# Antibody variants against a TUDOR domain-containing protein

The target is Hypervirulence associated protein TUDOR domain-containing protein.

Target sequence: MSAEFRKGDKVQWSSHGTTVTGTVEEKITGDTETAGRKVRASRDEPQYRVRSDKTGRDAVHKPDALKRAK

Starting antibody Fv, with heavy (HC) and light (LC) chains each numbered sequentially: VH: EVQLLESGGGLVQPGGSLRLSCAASGFTLETYTMSWVRQAPGKGLEWVSSIVSFNGDTYYADSVKGRFTISRDNSKNTLYLQMNSLRAEDTAVYYCAREGRGSSGSHGALDVWGQGTTVTVSS VL: QAVLTQPASLSASPGASASLTCTLRSGISVGLFDIYWYQQKPGSPPQYLLRYFSDSNKQQGSGVPSRFSGSKDASANAGILLISGLQSEDEADYYCMILYYYKRVFGGGTKLTVL

Predicted structure:
Amino acid sequence: MSAEFRKGDKVQWSSHGTTVTGTVEEKITGDTETAGRKVRASRDEPQYRVRSDKTGRDAVHKPDALKRAK
Amino acid sequence: EVQLLESGGGLVQPGGSLRLSCAASGFTLETYTMSWVRQAPGKGLEWVSSIVSFNGDTYYADSVKGRFTISRDNSKNTLYLQMNSLRAEDTAVYYCAREGRGSSGSHGALDVWGQGTTVTVSS
Amino acid sequence: QAVLTQPASLSASPGASASLTCTLRSGISVGLFDIYWYQQKPGSPPQYLLRYFSDSNKQQGSGVPSRFSGSKDASANAGILLISGLQSEDEADYYCMILYYYKRVFGGGTKLTVL
Repeated sequence: MSAEFRKGDKVQWSSHGTTVTGTVEEKITGDTETAGRKVRASRDEPQYRVRSDKTGRDAVHKPDALKRAK
Repeated sequence: EVQLLESGGGLVQPGGSLRLSCAASGFTLETYTMSWVRQAPGKGLEWVSSIVSFNGDTYYADSVKGRFTISRDNSKNTLYLQMNSLRAEDTAVYYCAREGRGSSGSHGALDVWGQGTTVTVSS
Repeated sequence: QAVLTQPASLSASPGASASLTCTLRSGISVGLFDIYWYQQKPGSPPQYLLRYFSDSNKQQGSGVPSRFSGSKDASANAGILLISGLQSEDEADYYCMILYYYKRVFGGGTKLTVL
């Protein structure tokens, strides 16, 4: 069962060996360009645009790269 | 089309209270992070408070924490700033601003600003 | 102690270029942050100009002329707003901003005079 996130959810991910905390900004269910790159996604294989609390920067991650945070 | 209109400014004595409103049109306010930014006469810009899109988390500058409360009424598409225990140093023009989203490439930017409403705190 | 430092004023001639700096405090690396720039003319609210992270990750505000551009000087730990081909209407106050943790932090602003 893959994790499903909503806009506004608090999450954590790894960037260059550091745990980053942030917020889900968008669920991506189709091919698009965001966060400075092309993103392949579908309704069956969604990705999420997330934003770092520290820097305000966006990143895109698959669900299994994200953990829920409080 | 996309507009922000602040209201509720005025003259108030120290220790008093005031509630600012920011009416949004042309977009759904809940879907954007919204901010209040103030500017004292002849001074620079100072961020005051933000409310995050959807989850509604709130953040405040240290100078106003505990005295000001940001909120929104999504049914009225309106942002508020409740200001209590006002001080002379709170005198400023208060701007309502919308943060851009990543889909537009302007994520983090305050890309739409209102015209501001003036708050004067004076004896 | 200020997170962002900008010179208070800068002058340049019409047709020349102006390079406005926004220096981050020691311990905060410019390479990690988007730098946002705003223009403010007297009596008006600020207007968003552009965001710069890198040459491949930047964004020009709506209607902002291409003679406005962003860059970074890593050795100076600074964001830079370059205005080329200066025009009289470019005379304004310019603010930089970063998102630092959950806060929006502005620089003190630079008054640009076009002589």

Every structure and binding outcome here comes from computation, not from measurement.

## HC H107E

The starting antibody cannot be placed reliably on the target, so its contacts are unknown. What happens when HC H107, in CDR-H3, becomes glutamate?

The predicted effect is negative. The placement stays uncertain, leaving no structural explanation.

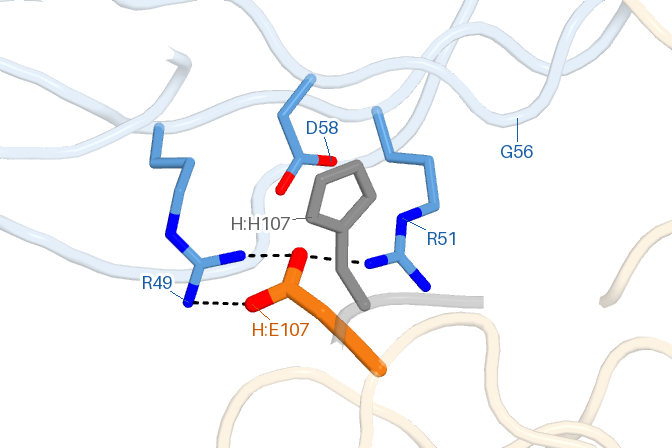
HC H107E with target R49, R51, G56 and D58, showing the old side chain in gray, the new in orange and target residues in blue. These views use one predicted model apiece and draw its polar contacts as dashes; the text goes by what most predictions agree on, which may be fewer bonds.

## HC T31D

How does aspartate fare in place of HC T31, in CDR-H1?

This candidate ranks lower than the parent sequence. Neither model offers trustworthy contacts to say why.

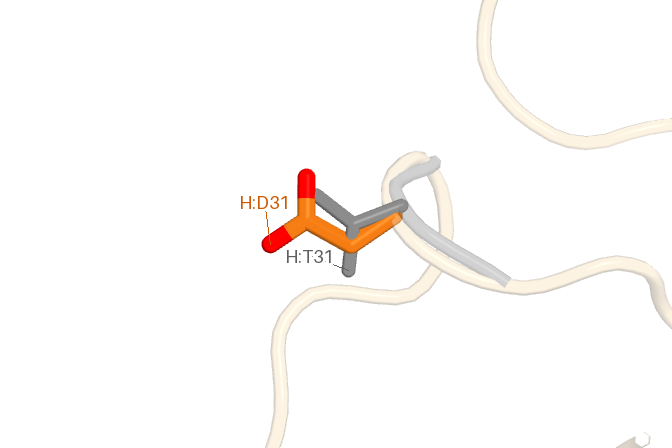
HC T31D, with the old binder laid onto the new pose and no target residue near enough to draw.

## HC H107Y

What if HC H107 takes the larger ring of tyrosine?

The result is a predicted loss, with the binding mode unresolved. Histidine outranks both replacements and stays.

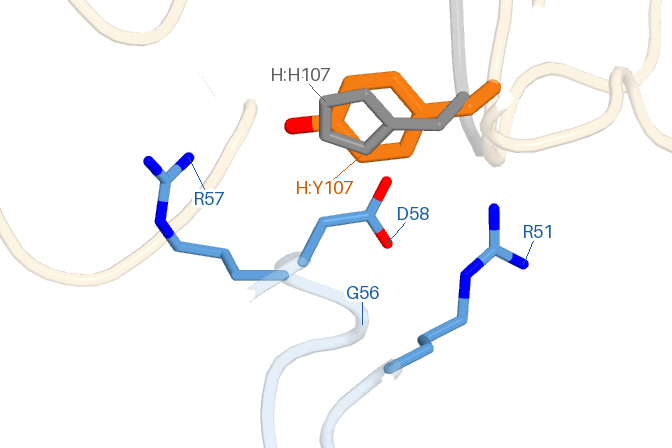
HC H107Y with target R51, G56, R57 and D58.

## LC Y100H

Does it matter if LC Y100, in CDR-L3, becomes the smaller histidine?

The ranking is essentially unchanged and the complex remains poorly defined. Tyrosine is kept.

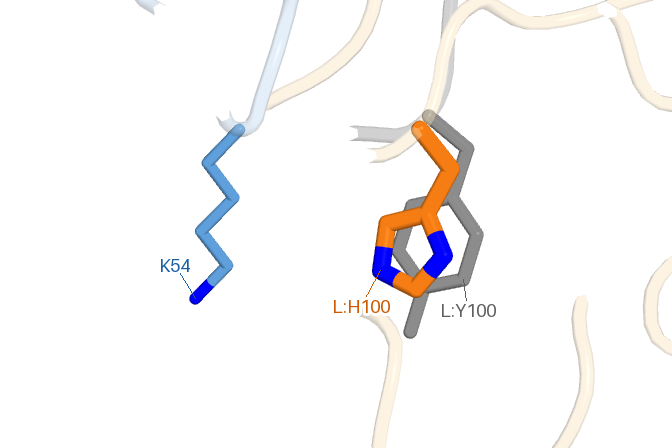
LC Y100H with target K54.

## LC Y101I

Next door, what comes of exchanging LC Y101 for branched, nonaromatic isoleucine?

This candidate is expected to be a weaker binder, with no dependable contacts to explain it. The start remains the parent sequence.

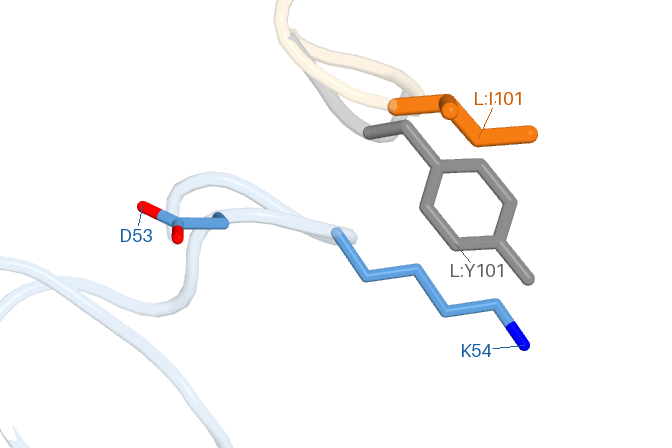
LC Y101I with target D53 and K54.

## LC L32E

LC L32, in CDR-L1, is hydrophobic, with no established partner. What does negatively charged glutamate do there?

It brings a large predicted gain, and the candidate becomes the parent sequence. The antibody now adopts a credible position, with LC E32 forming a salt bridge to target K54. This charge pairing, impossible for leucine, probably helps anchor the loop.

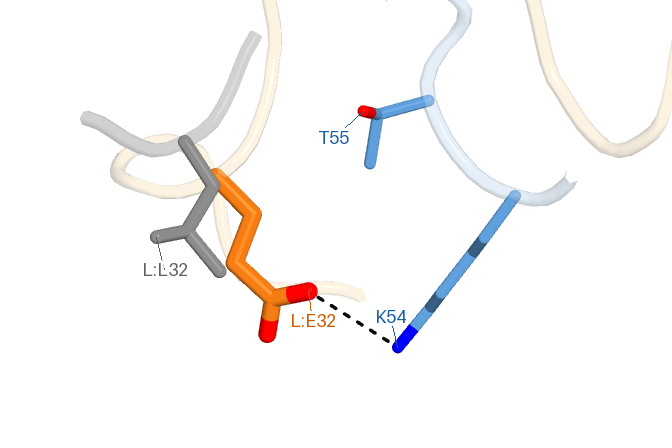
LC L32E with target K54 and T55.

## LC Y102N

LC Y102, in CDR-L3, hydrogen-bonds to target K10, T23 and D53 and rests against D53. How does asparagine compare?

The two rank about level, so tyrosine stays. LC N102 still lies against target D53, and their backbones share a hydrogen bond. Elsewhere, HC N55 gains a hydrogen bond to the target G8 backbone, and HC D57 a salt bridge to target K10, perhaps offsetting the lost bonds.

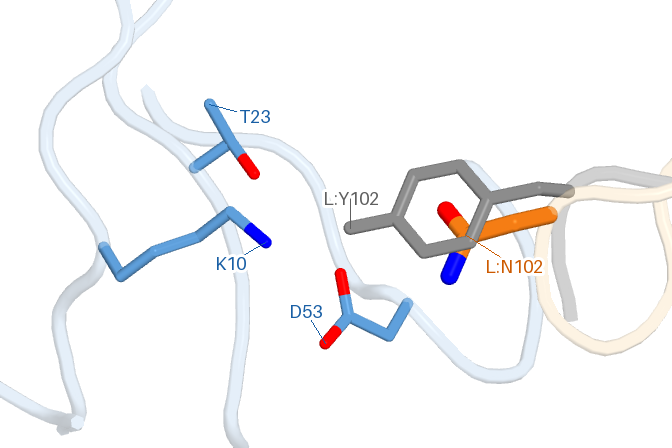
LC Y102N with target K10, T23 and D53.

## LC Y100F

In the parent sequence, LC Y100 just grazes target K54. What follows when phenylalanine removes its hydroxyl?

The predicted effect is neutral, and the replacement is not kept. The ring makes fuller contact with target K54, but the hydroxyl seems to matter little, consistent with the earlier histidine result.

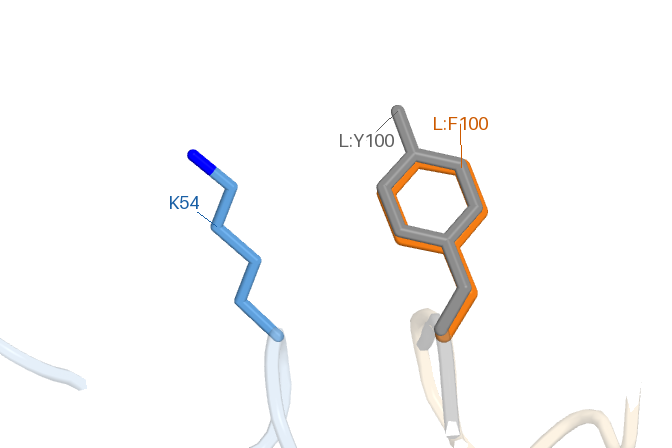
LC Y100F with target K54.

## LC D34Q

LC D34, in CDR-L1, sits against target R57 in a salt bridge. What is the effect of glutamine, polar but uncharged?

The candidate ranks far lower and can no longer be placed with confidence. Glutamine can hydrogen-bond but cannot balance arginine's charge, so the salt bridge is probably an important anchor.

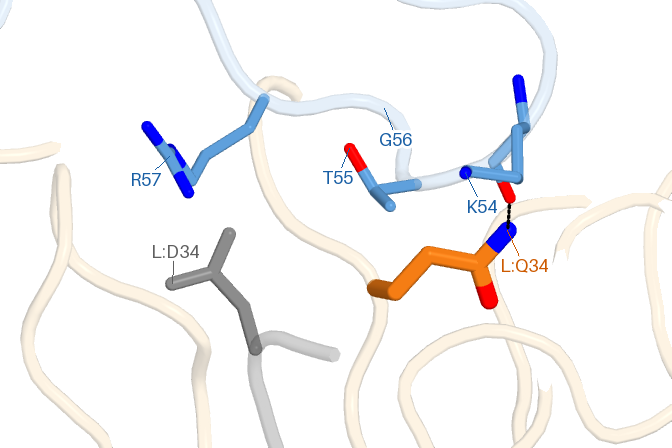
LC D34Q with target K54, T55, G56 and R57.

## HC Y59M and LC F33A

HC Y59, in CDR-H2, has no consistent target contact, while LC F33, in CDR-L1, leans on target T55. What if they become methionine and alanine, respectively?

The pair gives a large predicted loss, and the binding mode becomes uncertain. Removing the ring from target T55 is a plausible cause, but neither replacement is tested alone.

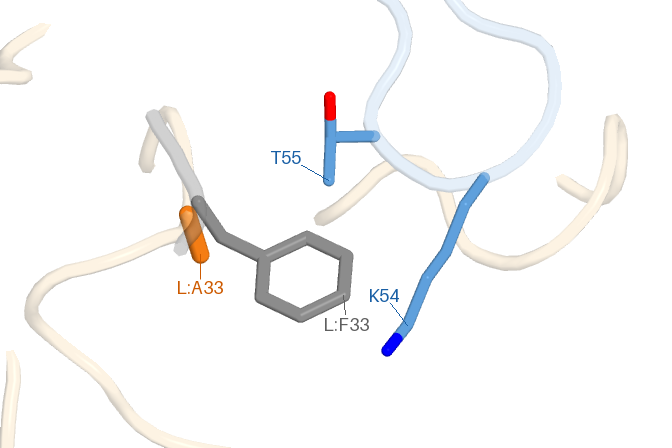
LC F33A with target K54 and T55.

## HC F54R and HC G108F

HC F54, in CDR-H2, lies against target K7, and HC G108, in CDR-H3, brushes target R51. How do arginine at the first position and phenylalanine at the second fare together?

The predicted effect is positive, and both enter the parent sequence. HC R54 finds no lasting partner, while HC F108 settles against target R51 and G56. LC F33 and Y100 gain packing with target K54, and LC Y101 with target D53. Target R51 loses its salt bridge to HC E99 but also escapes the nearby positive charge of LC R104. Closer packing may explain the gain, though this comparison cannot apportion the credit.

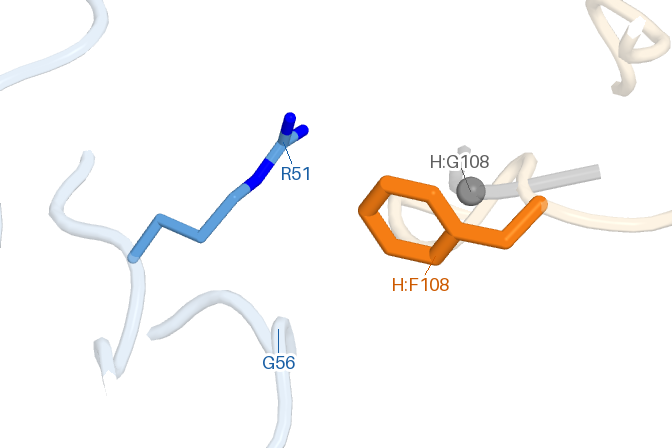
HC G108F with target R51 and G56.

## LC F53N

LC F53, in CDR-L2, lies against target R57. What does small, polar asparagine do in its place?

This candidate is expected to be a much weaker binder. LC N53 scarcely reaches target R57, and the antibody shifts. Aromatic rings suit arginine's flat charged group, and losing that support likely outweighs any relief from LC R51 no longer holding a positive charge near target R57.

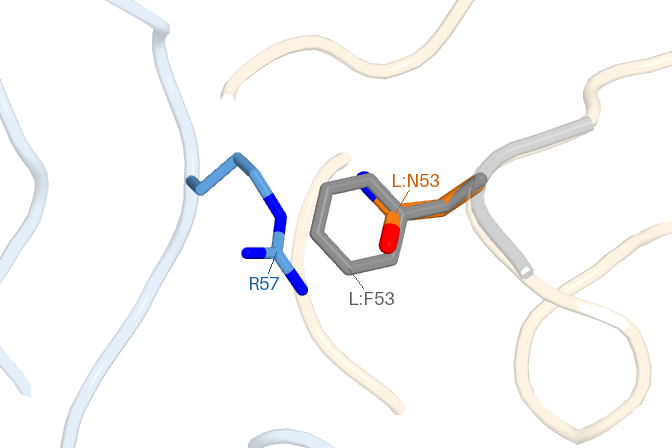
LC F53N with target R57.

## LC L99F

LC L99, in CDR-L3, makes only glancing contact with target K54, T55 and G56. What changes with bulkier phenylalanine?

The candidate ranks higher and becomes the parent sequence. LC F99 presses against that whole stretch, and LC Y101 gains a backbone hydrogen bond with target D53. The ring apparently fills space that leucine leaves open.

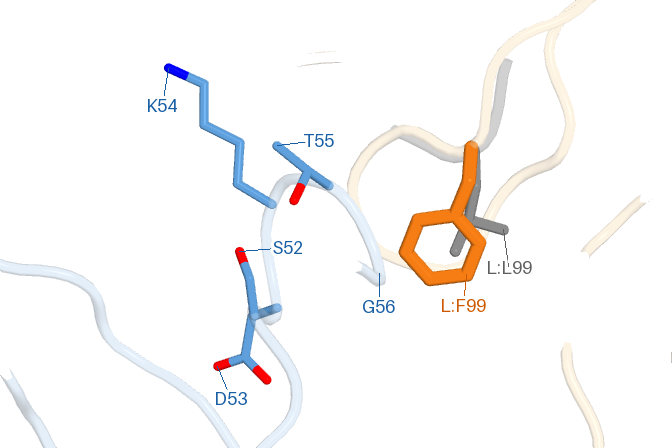
LC L99F with target S52 through G56.

## HC F108G

HC F108 now rests on target G56. What happens if it returns to glycine while HC R54 remains?

There is a predicted loss, so phenylalanine stays. HC G108 makes no sustained target contact, although HC G105 gains a backbone hydrogen bond with target D58 and LC D34 gains packing with target R57. This isolates a benefit from the ring, probably through covering target G56.

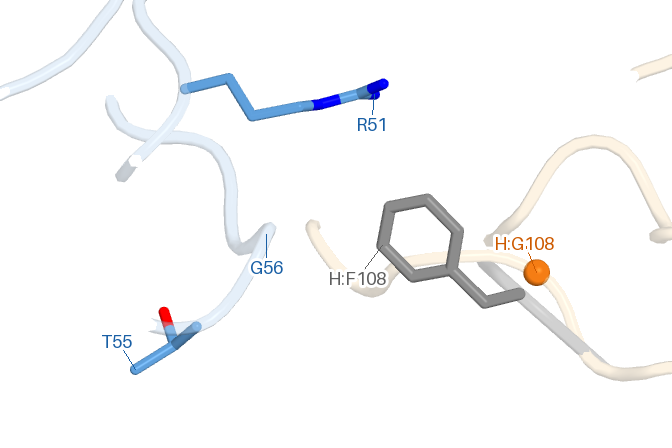
HC F108G with target R51, T55 and G56.

## LC F99Q

LC F99 covers target K54, T55 and G56. How does flexible, polar glutamine serve there?

The predicted effect is strongly negative. LC Q99 keeps close contact only with target T55, suggesting that a slender amide cannot stand in for a broad nonpolar face.

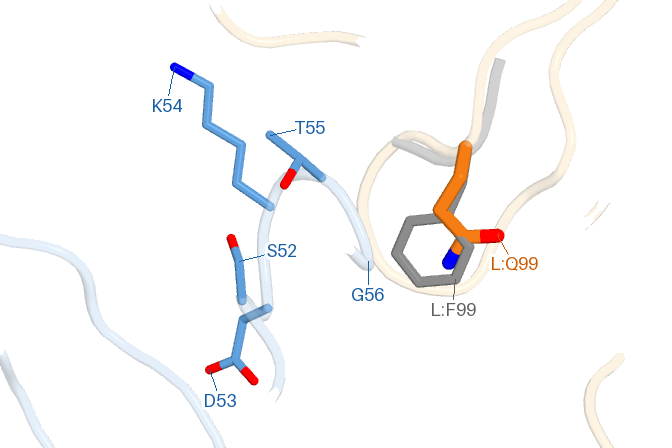
LC F99Q with target S52 through G56.

## LC F99G

And if LC F99, spanning those same residues in the parent sequence, becomes glycine?

The candidate ranks far lower and is set aside. LC G99 only skims target K54 and T55. Lost packing is the likely reason, fitting phenylalanine's advantage over leucine and glutamine as well.

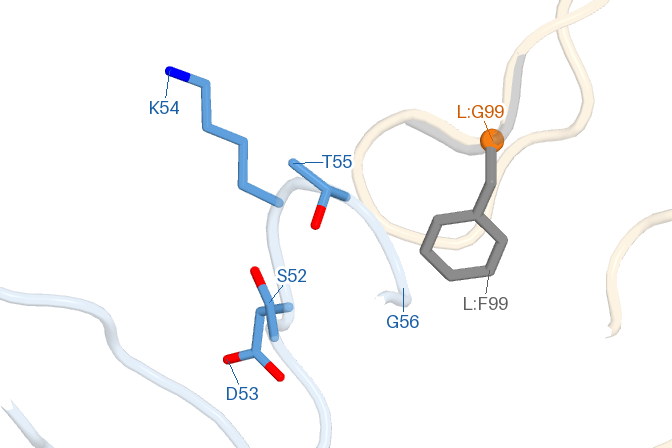
LC F99G with target S52 through G56.

## The design with HC F54R, HC G108F, LC L32E and LC L99F

The best candidate overall carries these four replacements. It ranks far higher than the start, and its interface is predicted with confidence.

Final sequence: VH: EVQLLESGGGLVQPGGSLRLSCAASGFTLETYTMSWVRQAPGKGLEWVSSIVSRNGDTYYADSVKGRFTISRDNSKNTLYLQMNSLRAEDTAVYYCAREGRGSSGSHFALDVWGQGTTVTVSS VL: QAVLTQPASLSASPGASASLTCTLRSGISVGEFDIYWYQQKPGSPPQYLLRYFSDSNKQQGSGVPSRFSGSKDASANAGILLISGLQSEDEADYYCMIFYYYKRVFGGGTKLTVL

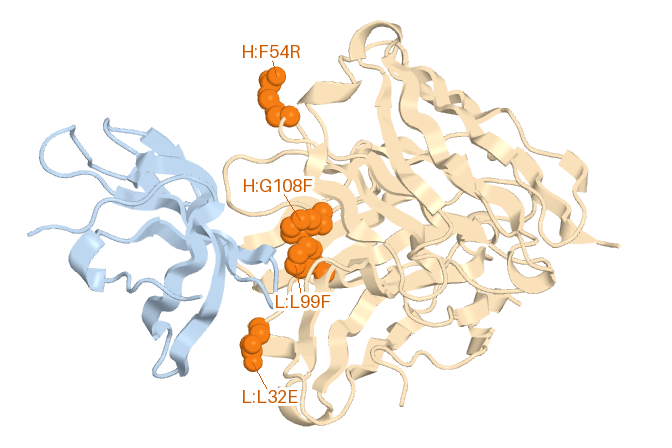
The final complex, with the target pale blue, the binder pale orange and side chains that differ from the start as orange spheres.

What, then, does this target want from a binder? The predictions favor a grip on target D53 through D58, built from acids and aromatic rings. The acids meet the positive charges: LC E32 pairs with target K54, and LC D34 with target R57. The rings supply packing: LC F53 against target R57, LC F99 across target K54 to G56, and HC F108 over target G56, where the absence of a side chain leaves backbone accessible.

Around these, LC F33 contacts target K54 and T55, and LC Y101 pairs its backbone with target D53 and K54, though the case for these particular side chains is less direct. HC S103 hydrogen-bonds to target A35, and HC S106 to target G56 and D58; neither serine is varied. LC Y100 and Y102 appear to tolerate the replacements tried, and the separate value of HC R54 is unknown.

The predictions favor avoiding a neutral residue in place of LC D34, and small or polar residues in place of the rings of LC F53, LC F99 and HC F108.